Designing a minibinder against a Bacillales nucleotide-binding domain-containing protein

The target is a nucleotide-binding domain-containing protein from Bacillales, or possibly one domain of it: MIEKSALFGRNVRQTEEFIEHKFDVDIRYHLKIDCIVKQDGFRNKFLRNILRDKLPLKANKSLEFFITENEFETLSKDDEDNLYYEVYWKVLNRGEEAIRRDCIRGQIVRDKGTHKKFESTNFKGEHYVECYIVYKNVCVAKDRIKVPISTIN

The starting binder is a 65-residue minibinder: NKELIALLRKQLAKGKKNPGKSADYLSEVISNPAGMKAFQKYFKEIEDMEFDEQMEYLIKQAEAQ

A model of the two together, with the target as the first chain:
Amino acid sequence: MIEKSALFGRNVRQTEEFIEHKFDVDIRYHLKIDCIVKQDGFRNKFLRNILRDKLPLKANKSLEFFITENEFETLSKDDEDNLYYEVYWKVLNRGEEAIRRDCIRGQIVRDKGTHKKFESTNFKGEHYVECYIVYKNVCVAKDRIKVPISTIN
Amino acid sequence: NKELIALLRKQLAKGKKNPGKSADYLSEVISNPAGMKAFQKYFKEIEDMEFDEQMEYLIKQAEAQ
Repeated sequence: MIEKSALFGRNVRQTEEFIEHKFDVDIRYHLKIDCIVKQDGFRNKFLRNILRDKLPLKANKSLEFFITENEFETLSKDDEDNLYYEVYWKVLNRGEEAIRRDCIRGQIVRDKGTHKKFESTNFKGEHYVECYIVYKNVCVAKDRIKVPISTIN
Repeated sequence: NKELIALLRKQLAKGKKNPGKSADYLSEVISNPAGMKAFQKYFKEIEDMEFDEQMEYLIKQAEAQ
């Protein structure tokens, strides 16, 4: 017997939104995001490389999330004109510090035209960022990146 | 291509002058639409490079077009 829907209620925050509740979802295109981690005195590092190399991501860093691969854009541009689509971002903070600070977030917010999302690492936790491509009210691509913040130092 | 090359050369010069700020200079590149597209086109080739190498690579590709 599987457990009843207790999981359904435990990890869903009242402020968290889900893309399938806002748009029809039909994932047909590849999308990849990464993050520039801005640290004074260090050369640039991409978050995926930091995580691949098992380096810690500390608090008090500036993060700039951006799209590294956008198949929908690439394939659309091969056609007759620029197709209008929207980009959405979701930042979800996880962990006891996020709960204590009342800073879970999880709202799905339309990109302001830059196709970038700026954030700061303020506290430890297992956070993540998602990006969505929406065309004619259908989410056609999405990607997620984990943002594990381990210590302040 | 001329504007893109100028942008890339500007950020490369800044990175050589202040290597500790290279992430900010990369951010300037991807804030420009042509810079973002160039970066995306060659991301697999350059993702593991140092900033100066990334700029030099992108300049070389832009000049070859």

The site spans several target strands and the adjoining loops. Its hydrophobic center consists of Ile36, Phe46 and Phe66, surrounded by polar and charged residues including Lys38, Arg43, Asn44, Arg52, Glu64, Thr68 and Lys116. The binder covers it mainly with helices 2 and 3.

All structures and changes in binding described here are computational predictions, not experimental observations. Each variant is made from the best design so far, called the template, and compared with it.

1. The first variant combines Gln40Arg, Glu47Lys and Tyr57Lys. In binder helix 3, Gln40 hydrogen-bonds to the backbone of target Ile67 and rests against Thr68, while Glu47 bonds through its own backbone to target Asn49. Tyr57, in helix 4, has no consistent contact with the target. The combination is predicted to be advantageous and becomes the template. Arg40 keeps the glutamine's contacts, lies against target Ile67 and adds a salt bridge to Glu73. Lys47 keeps the backbone bond and now leans on target Phe46, despite the nearby positive charge of Arg52. Binder Phe43 also gains contact with target Asp34. Either the salt bridge or the added packing could be responsible, and this variant alone cannot separate them.

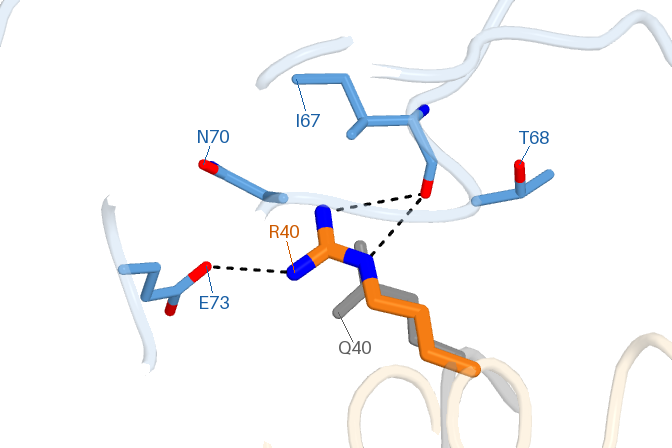
Gln40Arg is shown with the old side chain in gray, the new one in orange, and target Ile67, Thr68, Asn70 and Glu73 in blue. The close-ups each come from a single predicted structure, whose polar contacts are dashed; the text counts only contacts that most of the models share.

2. Ser27Ala removes a hydroxyl in binder helix 2 that hydrogen-bonds to target Glu64. Predicted binding is reduced, and the serine stays. Alanine only grazes target Ile36, Lys38 and Glu64. It seems to give up a well-placed polar interaction while being too small to offer useful packing in exchange.

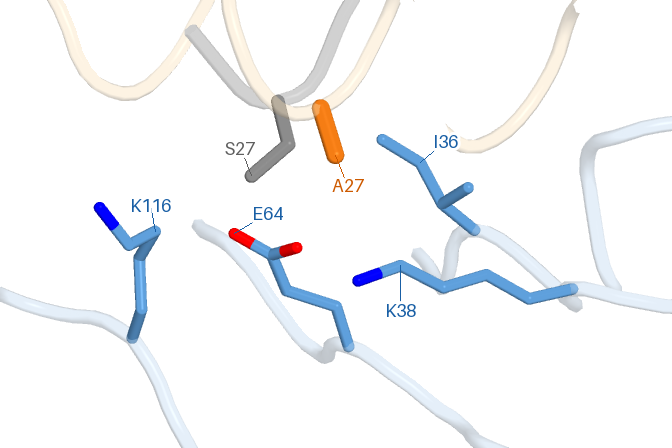
Ser27Ala is shown beside target Ile36, Lys38, Glu64 and Lys116.

3. Ser31Glu, Phe39Trp and Arg40Tyr are made together. Binder Ser31 hydrogen-bonds to target Lys116, binder Phe39 sits against target Phe46 and Phe66, and binder Arg40 engages target Ile67, Thr68 and Glu73. The set is predicted to be severely damaging and is dropped. The binder can no longer be placed reliably, so there are no new contacts to interpret. Tryptophan may crowd the aromatic center, and tyrosine cannot reproduce the arginine's salt bridge, but no single mutation can be blamed.

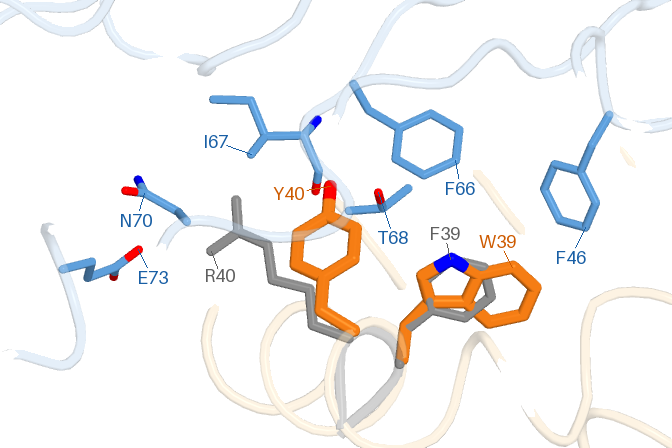
Arg40Tyr and Phe39Trp are overlaid on the template's pose, with target Phe46, Phe66, Ile67, Thr68 and Glu73.

4. Lys47Glu restores the starting residue at a binder position where lysine touches target Phe46, sits near Arg52 and makes a backbone bond to Asn49. The predicted effect is negative, so Lys47 is retained. The backbone bond survives, but the contact with target Phe46 goes, as does that between binder Phe43 and target Asp34. This isolates one mutation from variant 1 and supports a contribution from Lys47. Its long aliphatic stem probably gains more against the aromatic ring than its charge costs near the target's arginine.

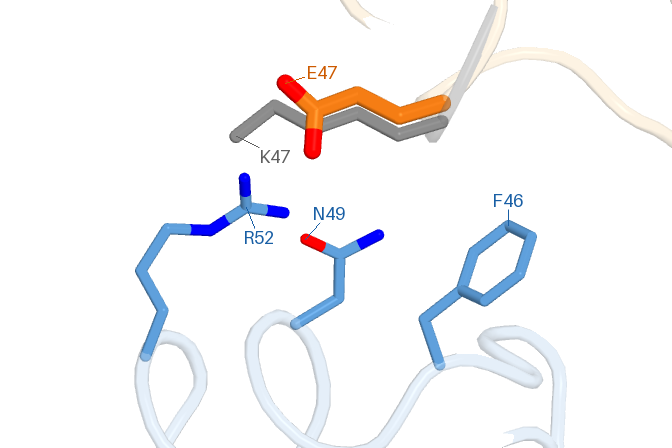
Lys47Glu is shown with target Phe46, Asn49 and Arg52.

5. Gly20Pro is paired with Lys44Met. Gly20, in the binder loop before helix 2, brushes the target loop from Gln39 to Phe42, and Lys44, in helix 3, makes only glancing contact with target Glu69. The pair is computed to be strongly unfavorable, and the template stands. No trustworthy binding geometry emerges, and the faint original contacts do not explain so large an effect. One possibility is that proline, with its restricted backbone and missing amide hydrogen, distorts the binder loop, although the methionine may also contribute.

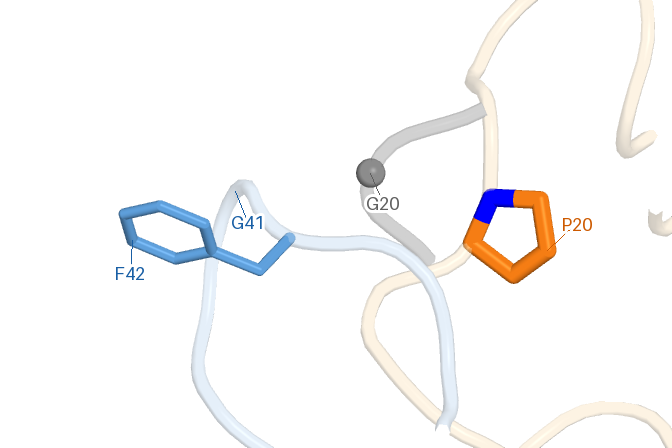
Gly20Pro is superimposed on the template's pose next to target Gly41 and Phe42.

6. Ser22Asp changes a residue in binder helix 2 that hydrogen-bonds to both the backbone and the side chain of target Asn44. Predicted binding is improved, and Asp22 is carried forward. The aspartate keeps the bond to the backbone and fits against target Arg43 and Asn44. The side-chain bond is lost, along with one between binder Asp48 and target Asn49. Closer packing on this loop probably outweighs those losses, and a negative charge may suit the neighborhood of target Arg43 even without a salt bridge.

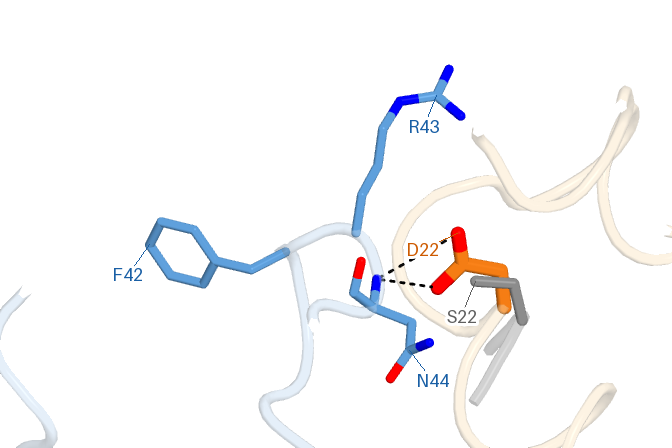
Ser22Asp is shown against target Phe42, Arg43 and Asn44.

7. Asp24Glu and Ile30Tyr both fall in binder helix 2. Asp24 lies near the similarly charged target Asp40, and Ile30 contacts target Phe66 and Lys116. The pair is predicted to impair binding and is not kept. Glu24 has no stable partner. Tyr30 retains the isoleucine's contacts, reaches target His115 and bonds to the Ile67 backbone, and binder Arg40 gains a bond to target His115. However, binder Met36 comes off target Phe66. The larger ring may be gaining peripheral contacts at the expense of the central fit, though its effect is not isolated.

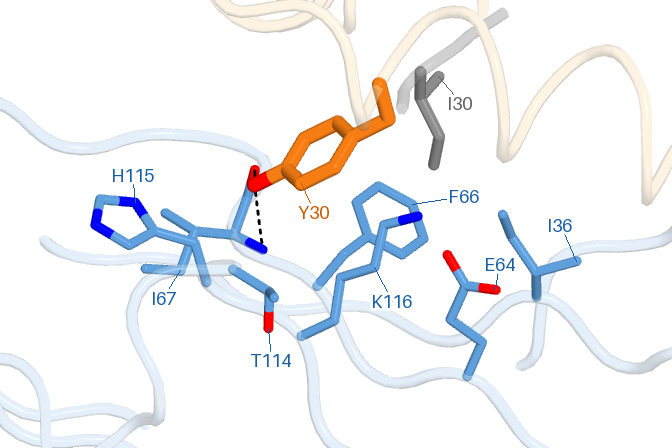
Ile30Tyr is shown among target Ile36, Phe66, Ile67, His115 and Lys116.

8. Arg40Lys comes with Asp48Gln. In this template, binder Arg40 bonds to the backbone of target Ile67 and lies along Ile67 and Thr68, while Asp48, in the loop after helix 3, forms a salt bridge with target Arg52. Predicted binding is sharply reduced, and neither mutation is adopted. The modelled complex is too uncertain to show new contacts. Glutamine removes the charge needed for the salt bridge, and lysine may reproduce arginine's hydrogen-bonding geometry poorly, so either could matter.

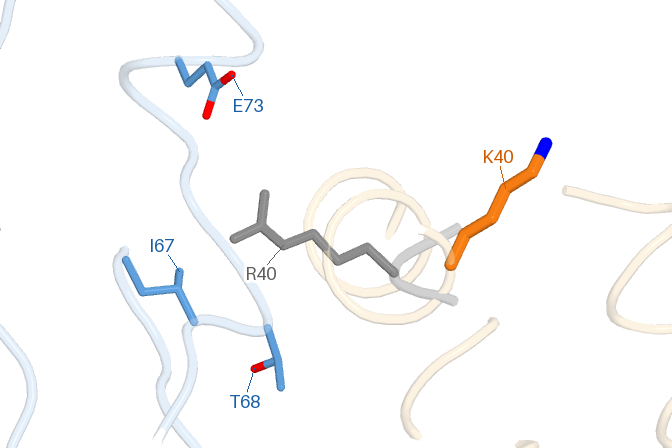
Arg40Lys is shown near target Ile67, Thr68 and Glu73.

9. Arg40Gln is combined with Gln54Met. Binder Arg40 has the contacts with target Ile67 and Thr68 just described, and Gln54, in helix 4, only just reaches target Phe46. The variant is computed to be favorable and becomes the template. Gln40, the starting residue, preserves the backbone bond and the contact with target Thr68. Met54 settles against target Phe46, and binder Gly20 gains a main-chain hydrogen bond with target Phe42. A flexible hydrophobic side chain extending the cover over the aromatic center is a plausible explanation, but neither mutation is tested alone.

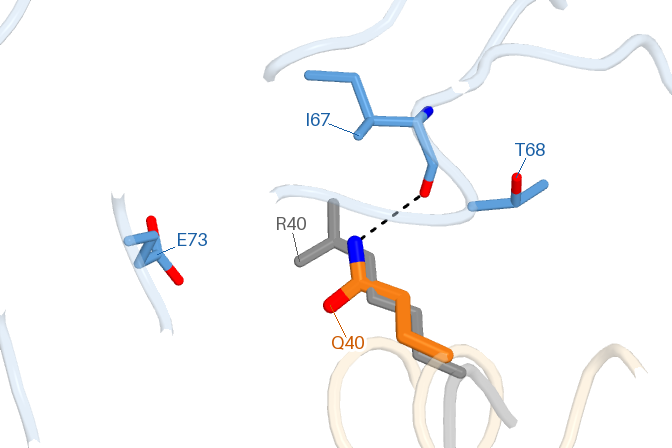
Arg40Gln is shown near target Ile67, Thr68 and Glu73.

10. This variant carries Ala23Lys, Ser31Arg and Gln40Val. Binder Ala23 nestles against target Lys38 and Asn44, binder Ser31 bonds to target Lys116, and binder Gln40 bonds to the target backbone at Ile67. The predicted effect is negative, and the template is retained. Lys23 contacts target Lys38 and Lys45 and bonds to the Phe42 backbone. Arg31 pairs with target Glu64 but approaches the positive Lys38, while Val40 touches target Thr68 without the hydrogen bond. Binder Asp22 and Asp24 gain salt bridges, yet Gly20 loses its main-chain bonds to target Gly41 and Phe42. The new charge pairs apparently fail to compensate for the original bonds to the target backbone.

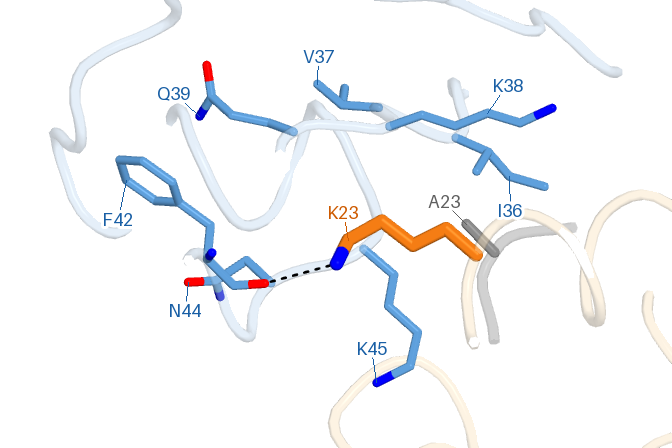
Ala23Lys is shown with target Lys38, Phe42, Asn44, Lys45 and their neighbors.

11. Asp22Glu is made alongside Glu50Gln. Binder Asp22 fits against target Arg43 and Asn44 and bonds to the latter's backbone, whereas the binder's loop residue Glu50 only skims target Arg43. The pair is predicted to be damaging and is set aside. Glu22 has just a marginal contact with target Phe42, Gln50 has no lasting partner, and binder Gly20 loses its bonds to the target loop. Since glutamate keeps the charge, the contacts suggest that length matters at position 22, with an extra methylene enough to unsettle the fit. An effect of Glu50Gln cannot be excluded.

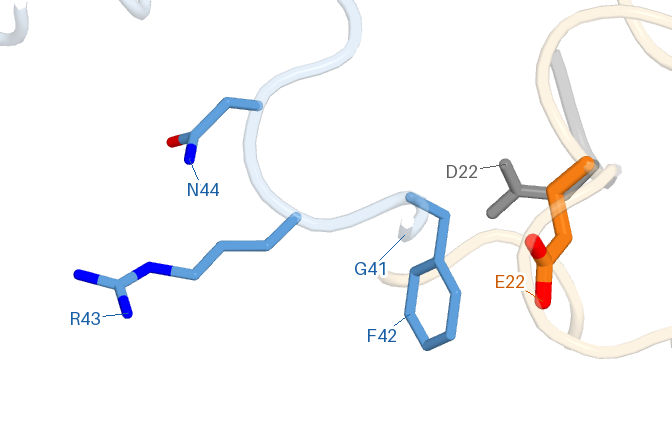
Asp22Glu is shown beside target Gly41, Phe42, Arg43 and Asn44.

12. Phe39Tyr adds a hydroxyl to the ring in binder helix 3 that rests on target Phe46 and Phe66. This mutation is predicted to impair binding severely, so Phe39 stays. No dependable arrangement of the complex is found. The hydroxyl would probably be forced into a snug nonpolar space without a hydrogen-bonding partner. A tight fit here would also be consistent with variant 3, which includes tryptophan at this position.

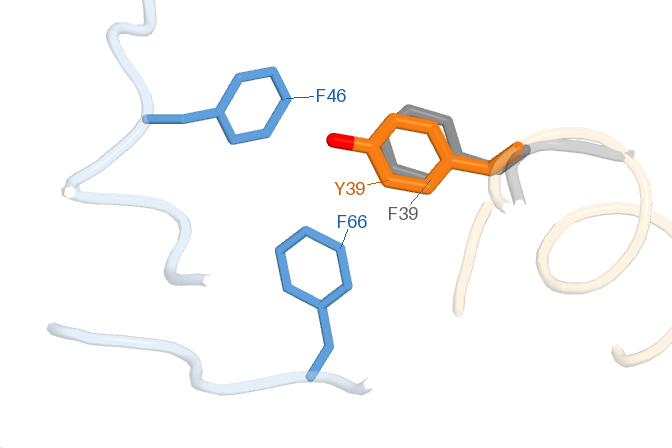
Phe39Tyr is overlaid on the template's pose with target Phe46 and Phe66.

13. Gly20Glu is joined by Met55Ile and Lys57Tyr. Binder Gly20 makes main-chain hydrogen bonds with target Gly41 and Phe42, while Met55 and Lys57, in helix 4, have no persistent target contacts. Predicted binding is reduced, and none of the mutations is kept. Glu20 touches target Gly41 but lacks the main-chain bonds, and the helix 4 replacements still do not engage the target. Binder Asp24 gains a salt bridge to target Lys38, while binder Lys47 leaves target Phe46. Loss of the close pairing between loops is a likely cause, though indirect effects from helix 4 are possible.

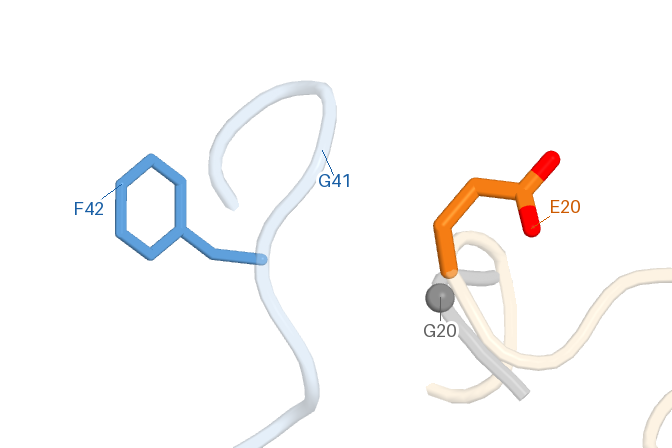
Gly20Glu is shown next to target Gly41 and Phe42.

14. Gly20Glu is now combined with Phe43Tyr. Binder Gly20 pairs with the target loop as before, and Phe43, in helix 3, contacts target Asp34, Phe46, Phe66 and Thr68. The variant is computed to be unfavorable, leaving the template in place. Glu20 again forfeits the main-chain bonds. Tyr43 hydrogen-bonds to target Asp34 and still touches Thr68, but loses the target's Phe46 and Phe66. The hydroxyl may draw the ring toward the polar rim, so both mutations carry a plausible cost.

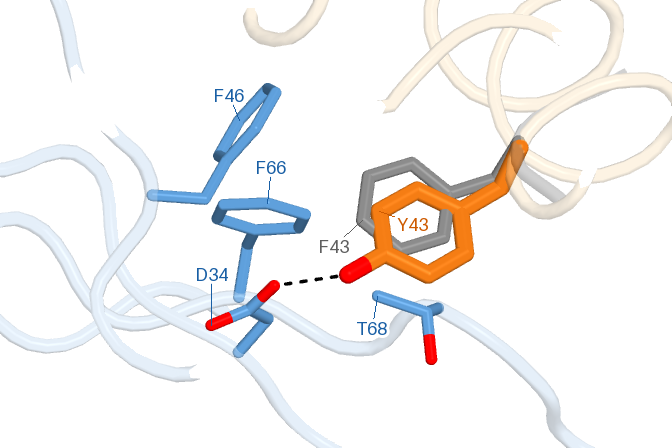
Phe43Tyr is shown among target Asp34, Phe46, Phe66 and Thr68.

15. Lys44Tyr, Asp48Glu and Glu50Asn alter binder helix 3 and the following loop. Here Lys44 forms a salt bridge with target Glu69, Asp48 forms one with target Arg52, and Glu50 lightly touches target Arg43. The combination is predicted to be damaging and is not adopted. Tyr44 hydrogen-bonds to target Thr68 and Glu69, Glu48 keeps its salt bridge, and Asn50 grazes target Phe42. Further away, binder Asp22, Leu26 and Phe51 gather against target Phe42, while Gly20 and Asp22 lose their respective backbone bonds to target Phe42 and Asn44. This rearrangement, or the lost charge pair at position 44, may account for the result.

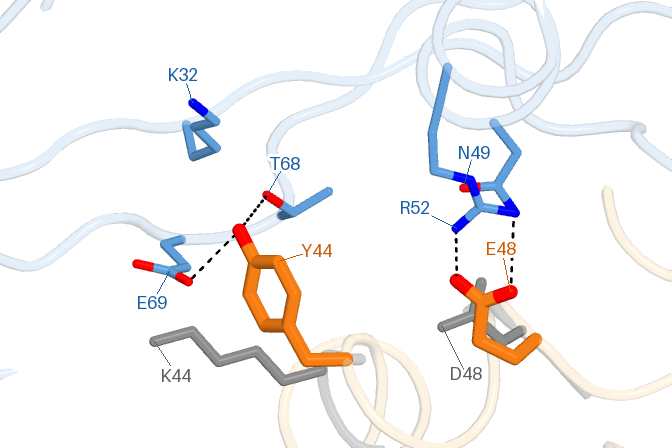
Asp48Glu and Lys44Tyr are shown with target Lys32, Asn49, Arg52, Thr68 and Glu69.

16. Phe43Leu replaces the binder ring that spans target Asp34, Phe46, Phe66 and Thr68 with a smaller aliphatic group. The predicted effect is negative, and Phe43 remains. Leucine retains only the contact with target Thr68, and binder Lys47 loses its packing against target Phe46. Hydrophobicity alone seems insufficient. Taken with the tyrosine variant, this suggests that the position needs a broad ring that is also wholly nonpolar.

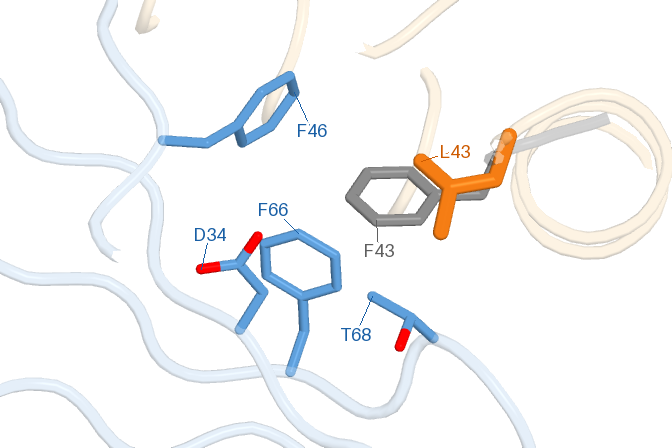
Phe43Leu is shown among target Asp34, Phe46, Phe66 and Thr68.

The best design overall is variant 9: NKELIALLRKQLAKGKKNPGKDADYLSEVISNPAGMKAFQKYFKEIKDMEFDEMMEKLIKQAEAQ

It differs from the start by Ser22Asp, Glu47Lys, Gln54Met and Tyr57Lys, with position 40 back at glutamine. Its predicted binding is greatly improved over the starting design, and its interface is modelled with confidence.

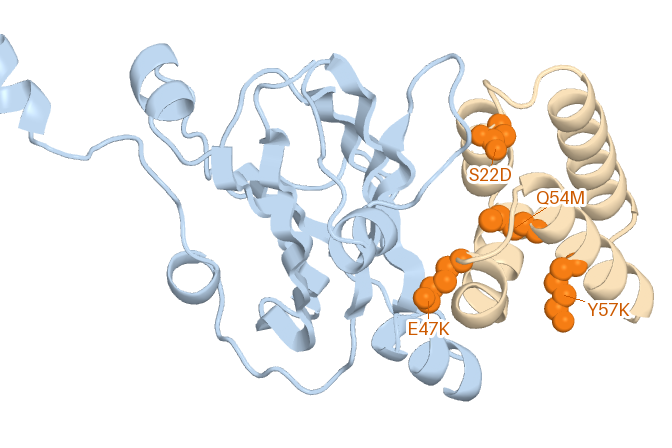
The final complex is shown with the target in pale blue, the binder in pale orange, and the side chains that differ from the start as orange spheres.

The predictions favor a binder that closely covers target Ile36, Phe46 and Phe66 with nonpolar side chains. Phenylalanine is preferred at binder positions 39 and 43, supported by Leu26, Ile30 and Met36, although Leu26 and Met36 are never varied. Lys47 and Met54 extend the cover over target Phe46, with direct evidence for the lysine only. Binder Lys57 has no demonstrated role at the interface.

Around this center, the predictions favor well-fitted polar contacts, especially to the target backbone. On the binder, that means glycine at 20 and a short aspartate at 22 against the target loop from Gly41 to Asn44, and a donor such as glutamine or arginine at 40 for target Ile67. Ser27 supplies a hydroxyl for target Glu64. The best design also keeps a small Ala23, Ser31 for target Lys116, and Lys44 and Asp48 opposite target Glu69 and Arg52, though these are changed only in combinations. The changes to avoid are a hydroxyl on the ring at 39, a smaller side chain at 43 and, less certainly, added bulk at the center or anything that loosens the pairing between the loops, even when new salt bridges appear at the rim.